# Design review: a minibinder against EthD from Stenotrophomonas chelatiphaga

## The target and its site

The target is EthD, the ethyl tert-butyl ether degradation protein of the bacterium Stenotrophomonas chelatiphaga; the sequence used may be one domain of it. The binder is an 85-residue minibinder, and each chain is numbered from its first residue. Every structure described here was modelled, and every effect on binding was predicted from those models; nothing was measured.

Target sequence: MLVSYAGRLGDRFDREYYMTRHIPMVEEAWMPLGLQSTDVLFSANGDQEIAAVCLCKFKTEGAMHAALSAPETVAIMSDIERFTDIAPTRRILAGP

Starting binder: QKPKSLAEVLEEMIEEIKKTGDASEVYKEKQKDFASFFANLTNDSLFTKENLKLFGELVEEAEKGDNKKAIELMEKLIKNLKESQ

Backbone model:
Amino acid sequence: MLVSYAGRLGDRFDREYYMTRHIPMVEEAWMPLGLQSTDVLFSANGDQEIAAVCLCKFKTEGAMHAALSAPETVAIMSDIERFTDIAPTRRILAGP
Amino acid sequence: QKPKSLAEVLEEMIEEIKKTGDASEVYKEKQKDFASFFANLTNDSLFTKENLKLFGELVEEAEKGDNKKAIELMEKLIKNLKESQ
């Protein structure tokens, strides 16, 4: 699952909170449910309209759906306002 | 028989909080409904800046047991959801 934050210039995105607070929360909640890795990238320069992306890899598509439906996911979604005002966009991607 | 909308879930929560006086317990009872809402990727368009902020704040106030503040935030989010139909 690819999570994207398509930000505009001047939109708030707290990279330190994301890496030190939010991502550890996601890993703690979803690794027991089949999350295998989180790969985070930020925009390399300020003229791109992407603030951040996270590639969340799950063991199976079924594990991804179970994680999204888990009560812990409510806490993850409610934490977003603490680091950004950007709405996340989620896409399901297949590997090679 | 249609699934409940997020606005309908919030309306039920307000009624239960007024009846029981316990926003924290009502929130715990509704966590499955919220998780189901978030699990449906077609709902991503409802994740506006204001709606995400309101949702984070209403969860915080409900968990603290601040019934009045939680209801205010729920009512504001309900209004936003109905206006964005």
């Amino acid at each position: 699952m690819l999570v994207s934050y398509a930000g505009r210039l001047g939109d708030r995105f707290d990279r330190e909170y994301y890496m030190t607070r939010h991502i550890p929360m996601v890993e703690e909640a979803w690794m027991p449910l089949g999350l295998q890795s989180t790969d985070v990238l930020f925009s390399a320069n300020g003229d791109q309209e992407i603030a951040a992306v996270c590639l969340c890899k799950f063991k199976t598509e079924g594990a991804m759906h179970a994680a999204l439906s888990a009560p812990e996911t409510v806490a993850i979604m409610s934490d977003i306002e603490r680091f950004t005002d950007i709405a996340p966009t989620r896409r399901i991607l297949a590997g090679p | 028989q249609k699934p409940k909308s997020l606005a309908e879930v919030l309306e039920e929560m307000i009624e239960e909080i007024k009846k029981t006086g316990d926003a924290s317990e009502v929130y715990k009872e509704k966590q499955k409904d919220f998780a189901s809402f978030f699990a449906n990727l077609t709902n991503d368009s409802l994740f506006t800046k204001e709606n995400l902020k309101l949702f984070g704040e209403l969860v915080e106030e409900a968990e603290k047991g601040d019934n009045k503040k939680a209801i205010e935030l729920m009512e504001k989010l309900i209004k936003n959801l109905k206006e964005s139909q």

The site centers on a target helix running from about Leu68 to Arg82. It offers non-polar side chains (Leu68, Val74, Met77, Ile80) among small polar ones (Ser69, Thr73, Ser78), with Glu81 and Arg82 toward its end. Beside it lie the loop residues Asp85, Ala87, Pro88 and Ile92, and Arg90 on a strand. The starting binder could not be placed on the target with any confidence, so it was the first incumbent without a trustworthy set of contacts.

## Round 1: F38L, F47I, K49R and E60Q

Under F38L, F47I, K49R and E60Q, the interface with the target was predicted to become weaker. Position 38 is in the binder's second helix, 47 in the loop after it, and 49 and 60 in the third helix. Two substitutions trimmed aromatic rings to smaller non-polar side chains, one kept a positive charge, and one removed a negative charge. Neither the incumbent nor the variant had a reliable pose, so contacts cannot explain the drop or assign it to one substitution. The starting design remained the incumbent.

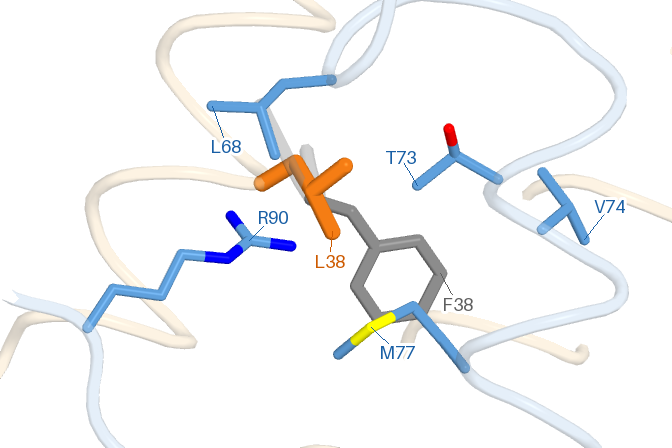
Close-up of F38L, with the old side chain in gray, the new one in orange and target residues Leu68, Thr73, Val74, Met77 and Arg90 in blue. In every panel, a dashed line is a polar contact in that particular model; a bond that most other predictions lack is treated as absent in the text.

## Round 2: A39G and N43D

Binding of the binder after A39G and N43D was predicted to be better than that of the incumbent. Position 39 is in helix 2 and 43 in the following loop. With a usable pose now available, Gly39 lightly touched the target's Leu68 and Ser69, while Asp43 came just within reach of its Arg90. The negative charge of Asp43 probably suits the positive Arg90, though the pair was tested only together. Both substitutions were carried forward.

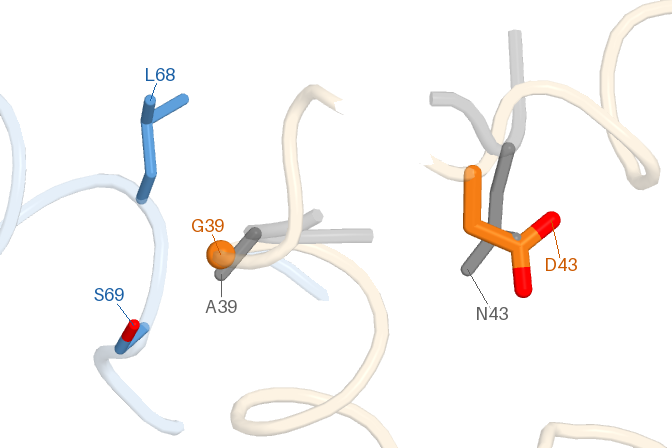
Close-up of A39G and N43D, with target residues Leu68 and Ser69.

## Round 3: Q31L

The model said that Q31L strengthened the interface with the target. Position 31 is in helix 2. In the incumbent, Gln31 made only glancing contact with the target's Pro71 and Val74; Leu31 rested firmly against the same two residues. The likely reason is polarity: a non-polar side chain suits these non-polar neighbors better than an amide does. This was a single substitution, so the predicted gain belongs to it, and Leu31 joined the incumbent.

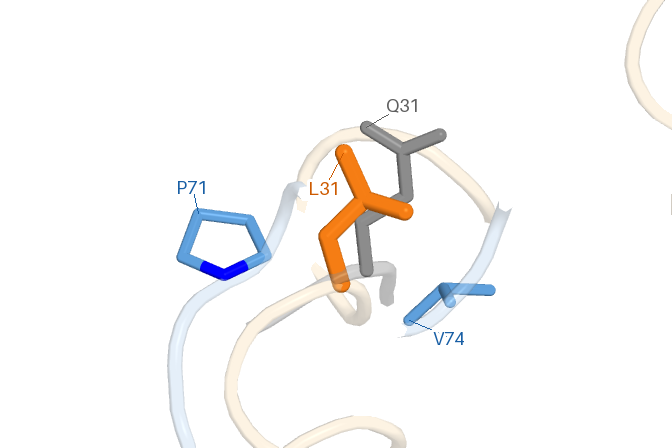
Close-up of Q31L, with target residues Pro71 and Val74.

## Round 4: L31K and F55Y

The variant with L31K and F55Y was predicted to bind the target far less avidly than the incumbent. Leu31 had been lying against the target's Pro71 and Val74, and Phe55, in helix 3, against its Val74 and Ser78. With Lys31 and Tyr55 in place, no dependable pose remained. A charged lysine beside Pro71 and Val74 is a plausible cause, but the added hydroxyl of Tyr55 cannot be ruled out. The incumbent kept Leu31 and Phe55.

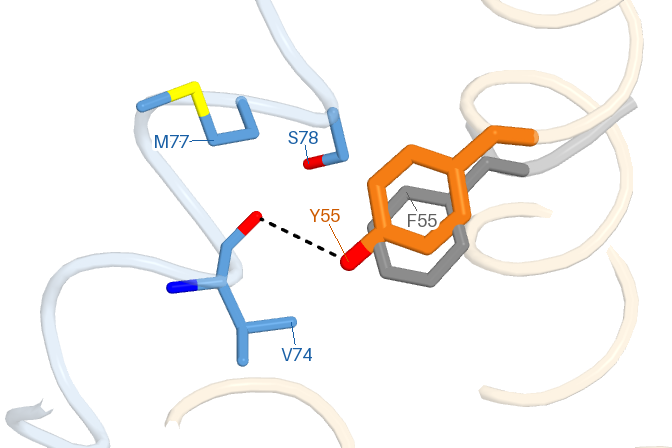
Close-up of F55Y, with target residues Val74, Met77 and Ser78.

## Round 5: S36E and F55L

It seemed, from the prediction, that the variant with S36E and F55L bound the target about as strongly as the incumbent. Glu36, in helix 2, kept the slight contact with the target's Ser69 that Ser36 had made. Leu55 stayed on Ser78 but exchanged Val74 for Met77, and the binder's Ala35 lost its contact with Ser69. Leucine is smaller than phenylalanine but still non-polar, which may be why the site tolerated it. Neither substitution was carried forward.

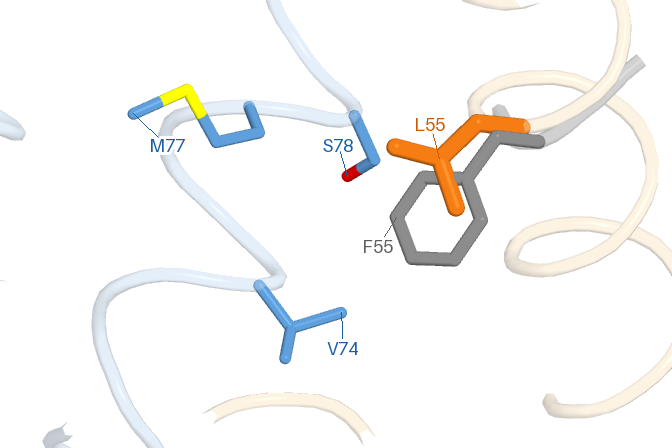
Close-up of F55L, with target residues Val74, Met77 and Ser78.

## Round 6: L41F and F55L

Under L41F and F55L, the interface with the target was predicted to become neither stronger nor weaker. Leu41, in the loop after helix 2, lay against the target's Leu68, Arg90 and Ile92. Phe41 kept all three and reached Met1, Met64 and His65 as well, as its larger side chain might allow. Leu55 again exchanged Val74 for Met77. Elsewhere, the binder's Asp44 gained a salt bridge with Arg90, while Ala35 lost Ser69. The added contacts brought no predicted net gain, and the incumbent stayed unchanged.

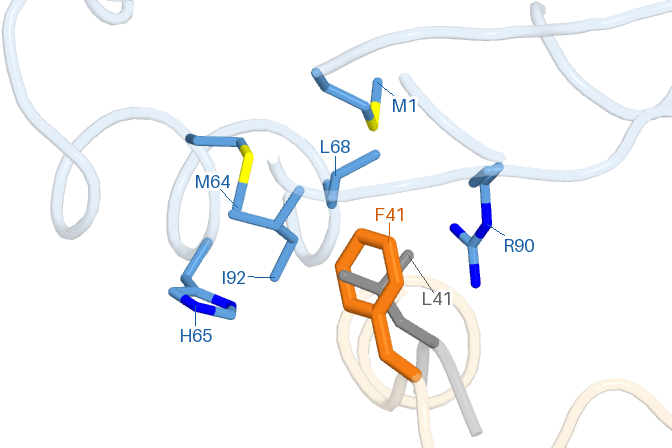
Close-up of L41F, with target residues Met1, Met64, His65, Leu68, Arg90 and Ile92.

## Round 7: F34M and A35G

Binding of the binder after F34M and A35G was predicted to be far better than that of the incumbent. Both positions are in helix 2. Phe34 had only brushed the target's Val74, whereas Met34 settled against it. Ala35 had been in contact with Ser69 and Ala70; Gly35 touched Leu68, Ser69, Ala70 and Val74 only lightly. Next door, the backbone of Ser36 formed a hydrogen bond with the backbone of the target's Ser69. The smaller residue at 35 may have made room for that approach, but the two substitutions were not separated. Both were carried forward.

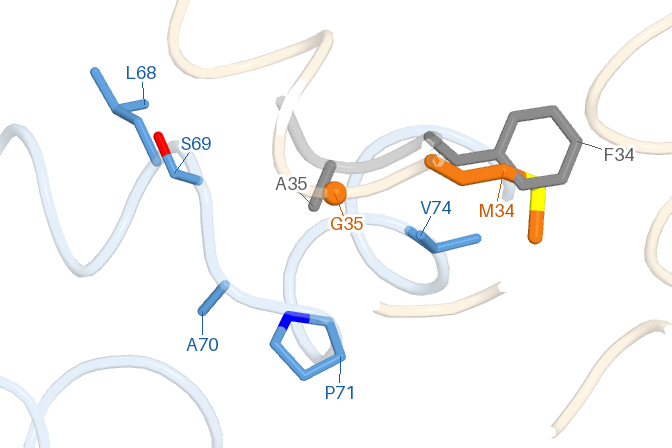
Close-up of F34M and A35G, with target residues Leu68, Ser69, Ala70, Pro71 and Val74.

## Round 8: F55W

The model said that F55W weakened the interface with the target, and by a large margin. Phe55 now lay against the target's Val74, Met77 and Ser78. Trp55 kept Val74 and Ser78 and added a hydrogen bond to Ser78, but lost Met77. The binder's Tyr27 and Met34 let go of Val74, and Leu31 let go of Pro71. Gly39 gained a backbone hydrogen bond with Leu68, while Glu60 ended near the like-charged Glu81. Tryptophan's extra bulk probably disturbed the surrounding packing. Phe55 stayed in the incumbent.

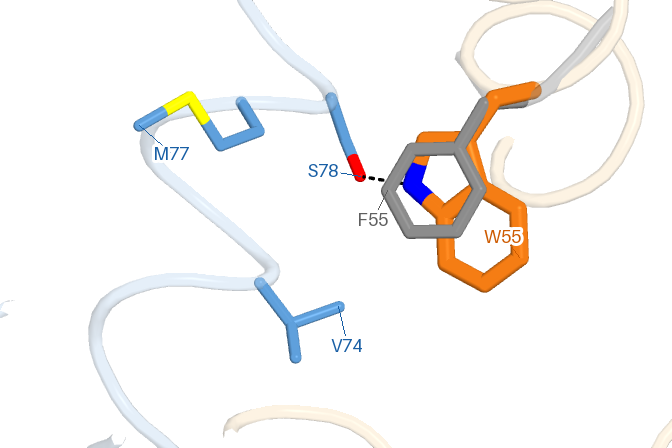
Close-up of F55W, with target residues Val74, Met77 and Ser78.

## Round 9: Q1N, K2R, S36E and L41M

The variant with Q1N, K2R, S36E and L41M was predicted to bind the target more avidly than the incumbent. Positions 1 and 2, in the binder's opening loop, had no lasting contact with the target before or after. Glu36 retained the backbone hydrogen bond with the target's Ser69, and Met41 covered the same Leu68, Arg90 and Ile92 as Leu41. The listed contacts were therefore unchanged and do not explain the improvement, nor can it be credited to any one substitution. All four were carried forward.

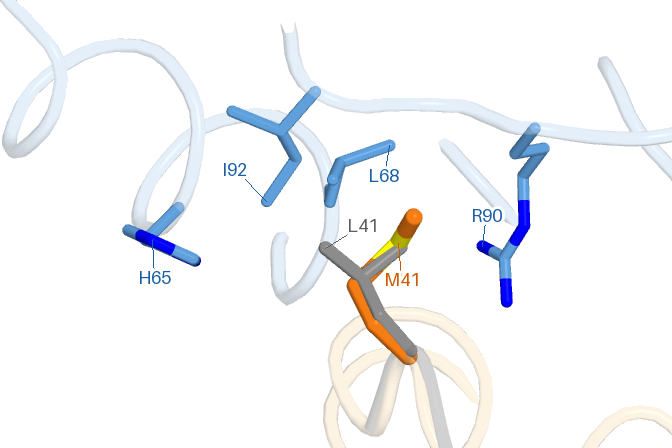
Close-up of L41M, with target residues His65, Leu68, Arg90 and Ile92.

## Round 10: F38L, N40V, K53R and F55K

It seemed, from the prediction, that the variant with F38L, N40V, K53R and F55K bound the target far less strongly than the incumbent. Phe38 had been lying against the target's Thr73, Val74 and Met77, with its backbone hydrogen-bonded to Arg90. Phe55 covered Val74, Met77 and Ser78; Asn40 and Lys53 made only slight contact with Arg90 and Glu81, respectively. No reliable pose survived. Placing a charged lysine at 55, among largely non-polar contacts, is a likely contributor, but the bundle hides each share. The incumbent was kept.

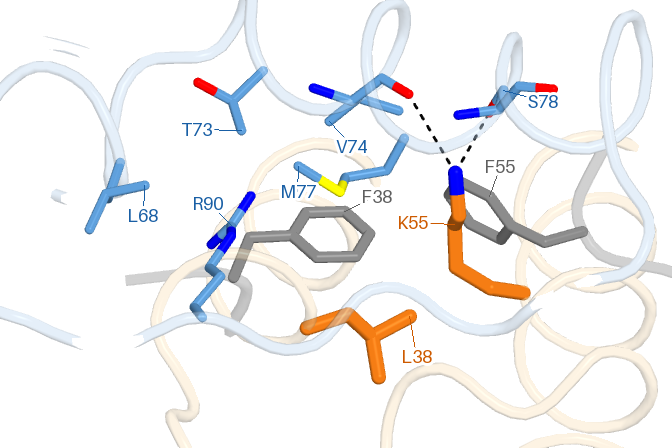
Close-up of F38L and F55K, with target residues Leu68, Thr73, Val74, Met77, Ser78 and Arg90.

## Round 11: L52I

Under L52I, the interface with the target was predicted to become weaker. Leu52, in helix 3, lay against the target's Ile80 and Ala87. Ile52 held both and added Glu81, so the local contacts alone do not account for the loss. Other parts of the binder did give ground: Phe38 lost Thr73, and Met41 lost Leu68 and Ile92. Isoleucine's different shape may have shifted the packing. Leu52 was retained.

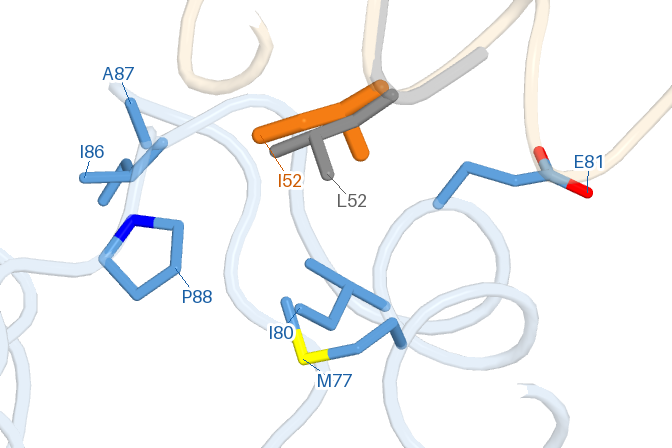
Close-up of L52I, with target residues Met77, Ile80, Glu81, Ile86, Ala87 and Pro88.

## Round 12: S45E and L52I

Binding of the binder after S45E and L52I was predicted to be worse than that of the incumbent. Position 45, in the loop before helix 3, had no lasting contact with the target as either serine or glutamate. Ile52 again held Ile80 and Ala87 and added Glu81, while Phe38 lost Thr73 and Met41 lost Leu68 and Ile92. New backbone hydrogen bonds, from Gly39 to Leu68 and from Met41 to Arg90, did not offset the predicted loss. The recurrence of those losses suggests that Ile52 was again unfavorable. Neither substitution was kept.

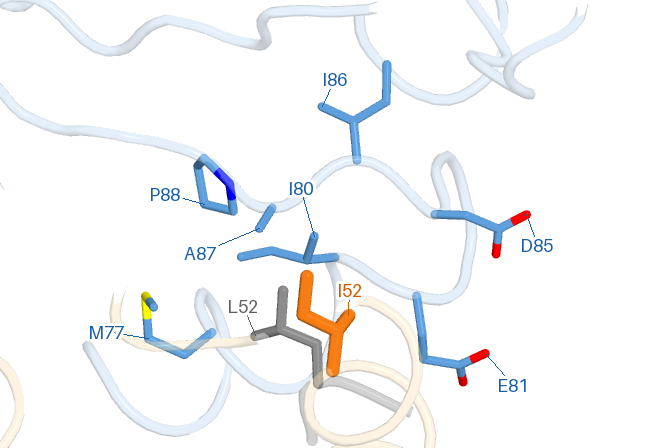
Close-up of L52I in the variant that also carried S45E, with target residues Met77, Ile80, Glu81, Asp85, Ile86, Ala87 and Pro88.

## Round 13: G35E and G56T

The model said that G35E and G56T weakened the interface with the target, again by a large margin. Gly35 had lightly touched the target's Leu68, Ser69, Ala70 and Val74; Gly56, in helix 3, had done the same with Ser78 and Glu81. The variant had no trustworthy pose. Both substitutions added bulk where glycine had sat close to the target, which probably caused crowding, though their effects cannot be separated. Both glycines stayed.

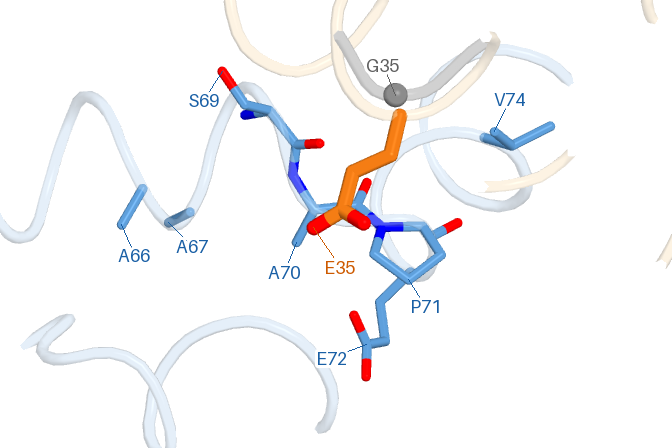
Close-up of G35E, with the variant laid onto the earlier design's pose and target residues Ala66, Ala67, Ser69, Ala70, Pro71, Glu72 and Val74 drawn.

## Round 14: M41E and G56K

The variant with M41E and G56K was predicted to bind the target less avidly than the incumbent. Lys56 rested on the target's Glu81 and Arg82 and formed a salt bridge with Glu81. Glu41, however, lost all of Met41's contacts with Leu68, Arg90 and Ile92. Phe38 lost Thr73, Phe47 exchanged Arg90 for Ala87, and Leu52 exchanged Ala87 for Glu81. Charged Glu41 was probably a poor substitute beside Leu68 and Ile92, and the new salt bridge did not compensate. The incumbent was unchanged.

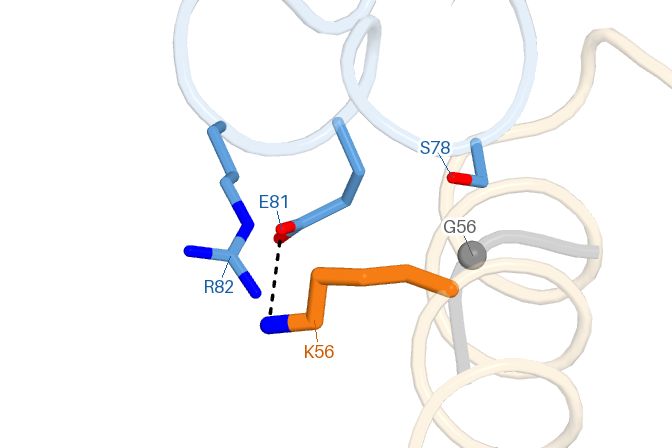
Close-up of G56K, with target residues Ser78, Glu81 and Arg82.

## Round 15: E25K

It seemed, from the prediction, that the E25K variant bound the target about as strongly as the incumbent. Position 25, in helix 2, made no lasting contact with the target as either glutamate or lysine. That distance from the interface probably explains why reversing the charge mattered so little. Glu25 was kept.

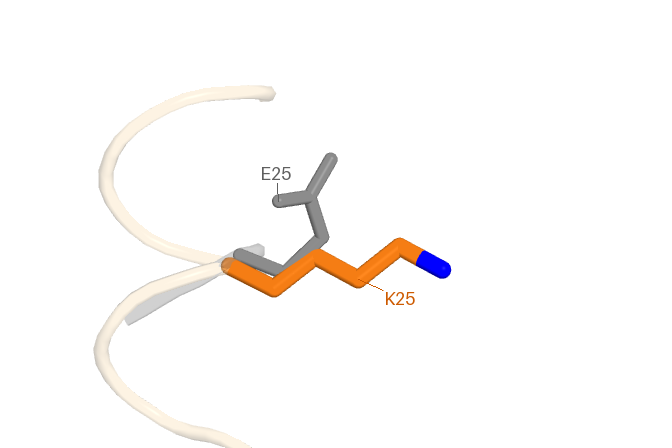
Close-up of E25K, where no target residue is near enough to be drawn.

## Round 16: F38H and L52A

Under F38H and L52A, the interface with the target was predicted to become far weaker. The substitutions replaced Phe38, which lay on the target's Thr73, Val74 and Met77, and Leu52, which lay on its Ile80 and Ala87. No dependable pose remained. Histidine is more polar than phenylalanine and alanine much smaller than leucine, so lost non-polar contact is a reasonable inference, with the shares unknown. Neither substitution was carried forward.

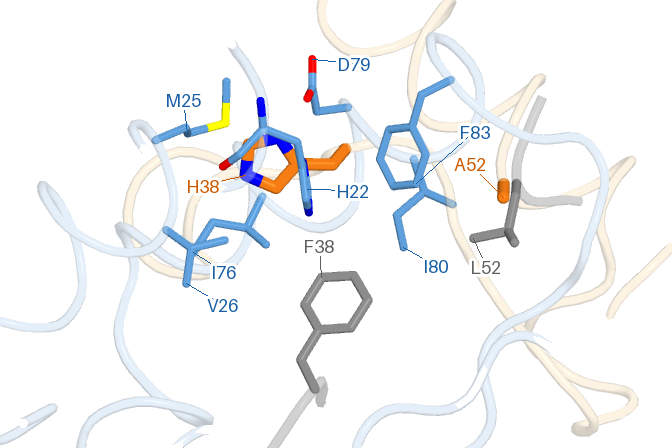
Close-up of F38H and L52A, with the variant laid onto the earlier design's pose and target residues His22, Met25, Val26, Ile76, Asp79, Ile80 and Phe83 drawn.

## The final design

The overall best was the incumbent set in round 9, carrying Q1N, K2R, Q31L, F34M, A35G, S36E, A39G, L41M and N43D. It was predicted to bind far better than the starting design, with a confidently modelled interface.

Final binder: NRPKSLAEVLEEMIEEIKKTGDASEVYKEKLKDMGEFFGNMTDDSLFTKENLKLFGELVEEAEKGDNKKAIELMEKLIKNLKESQ

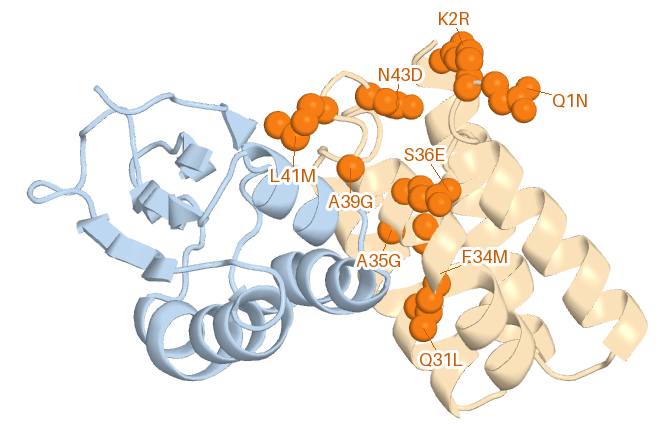
The whole final complex, with the target in pale blue, the binder in pale orange and the side chains that differ from the start shown as orange spheres.

## What this target wants from a binder

The predictions favor a non-polar face built from helices 2 and 3. Leucine at 31 has the clearest support, since it improved on glutamine alone, against the target's Pro71 and Val74. Phenylalanine at 55 suits Val74, Met77 and Ser78: tryptophan alone was far worse, tyrosine and lysine appeared in failed combinations, and leucine seemed tolerable in two pairs. Leucine at 52 is favored against Ile80 and Ala87; even isoleucine cost predicted strength. Phenylalanine at 38 is best kept, although its replacements were never tested alone.

Position 41 accepted leucine, phenylalanine or methionine near Leu68, Arg90 and Ile92, while glutamate appeared only in a weaker pair. Methionine at 34 and glycine at 35 are favored together, beside Val74 and the backbone of Ser69. Glycine at 56 also looks worth keeping, since threonine and lysine there came only in losing pairs.

Charge seems most useful at the rim, where the final model pairs the binder's Glu60 with Arg82. The predictions advise against charge or extra bulk within the packed face, and against counting a new contact as a gain when its neighbors lose theirs.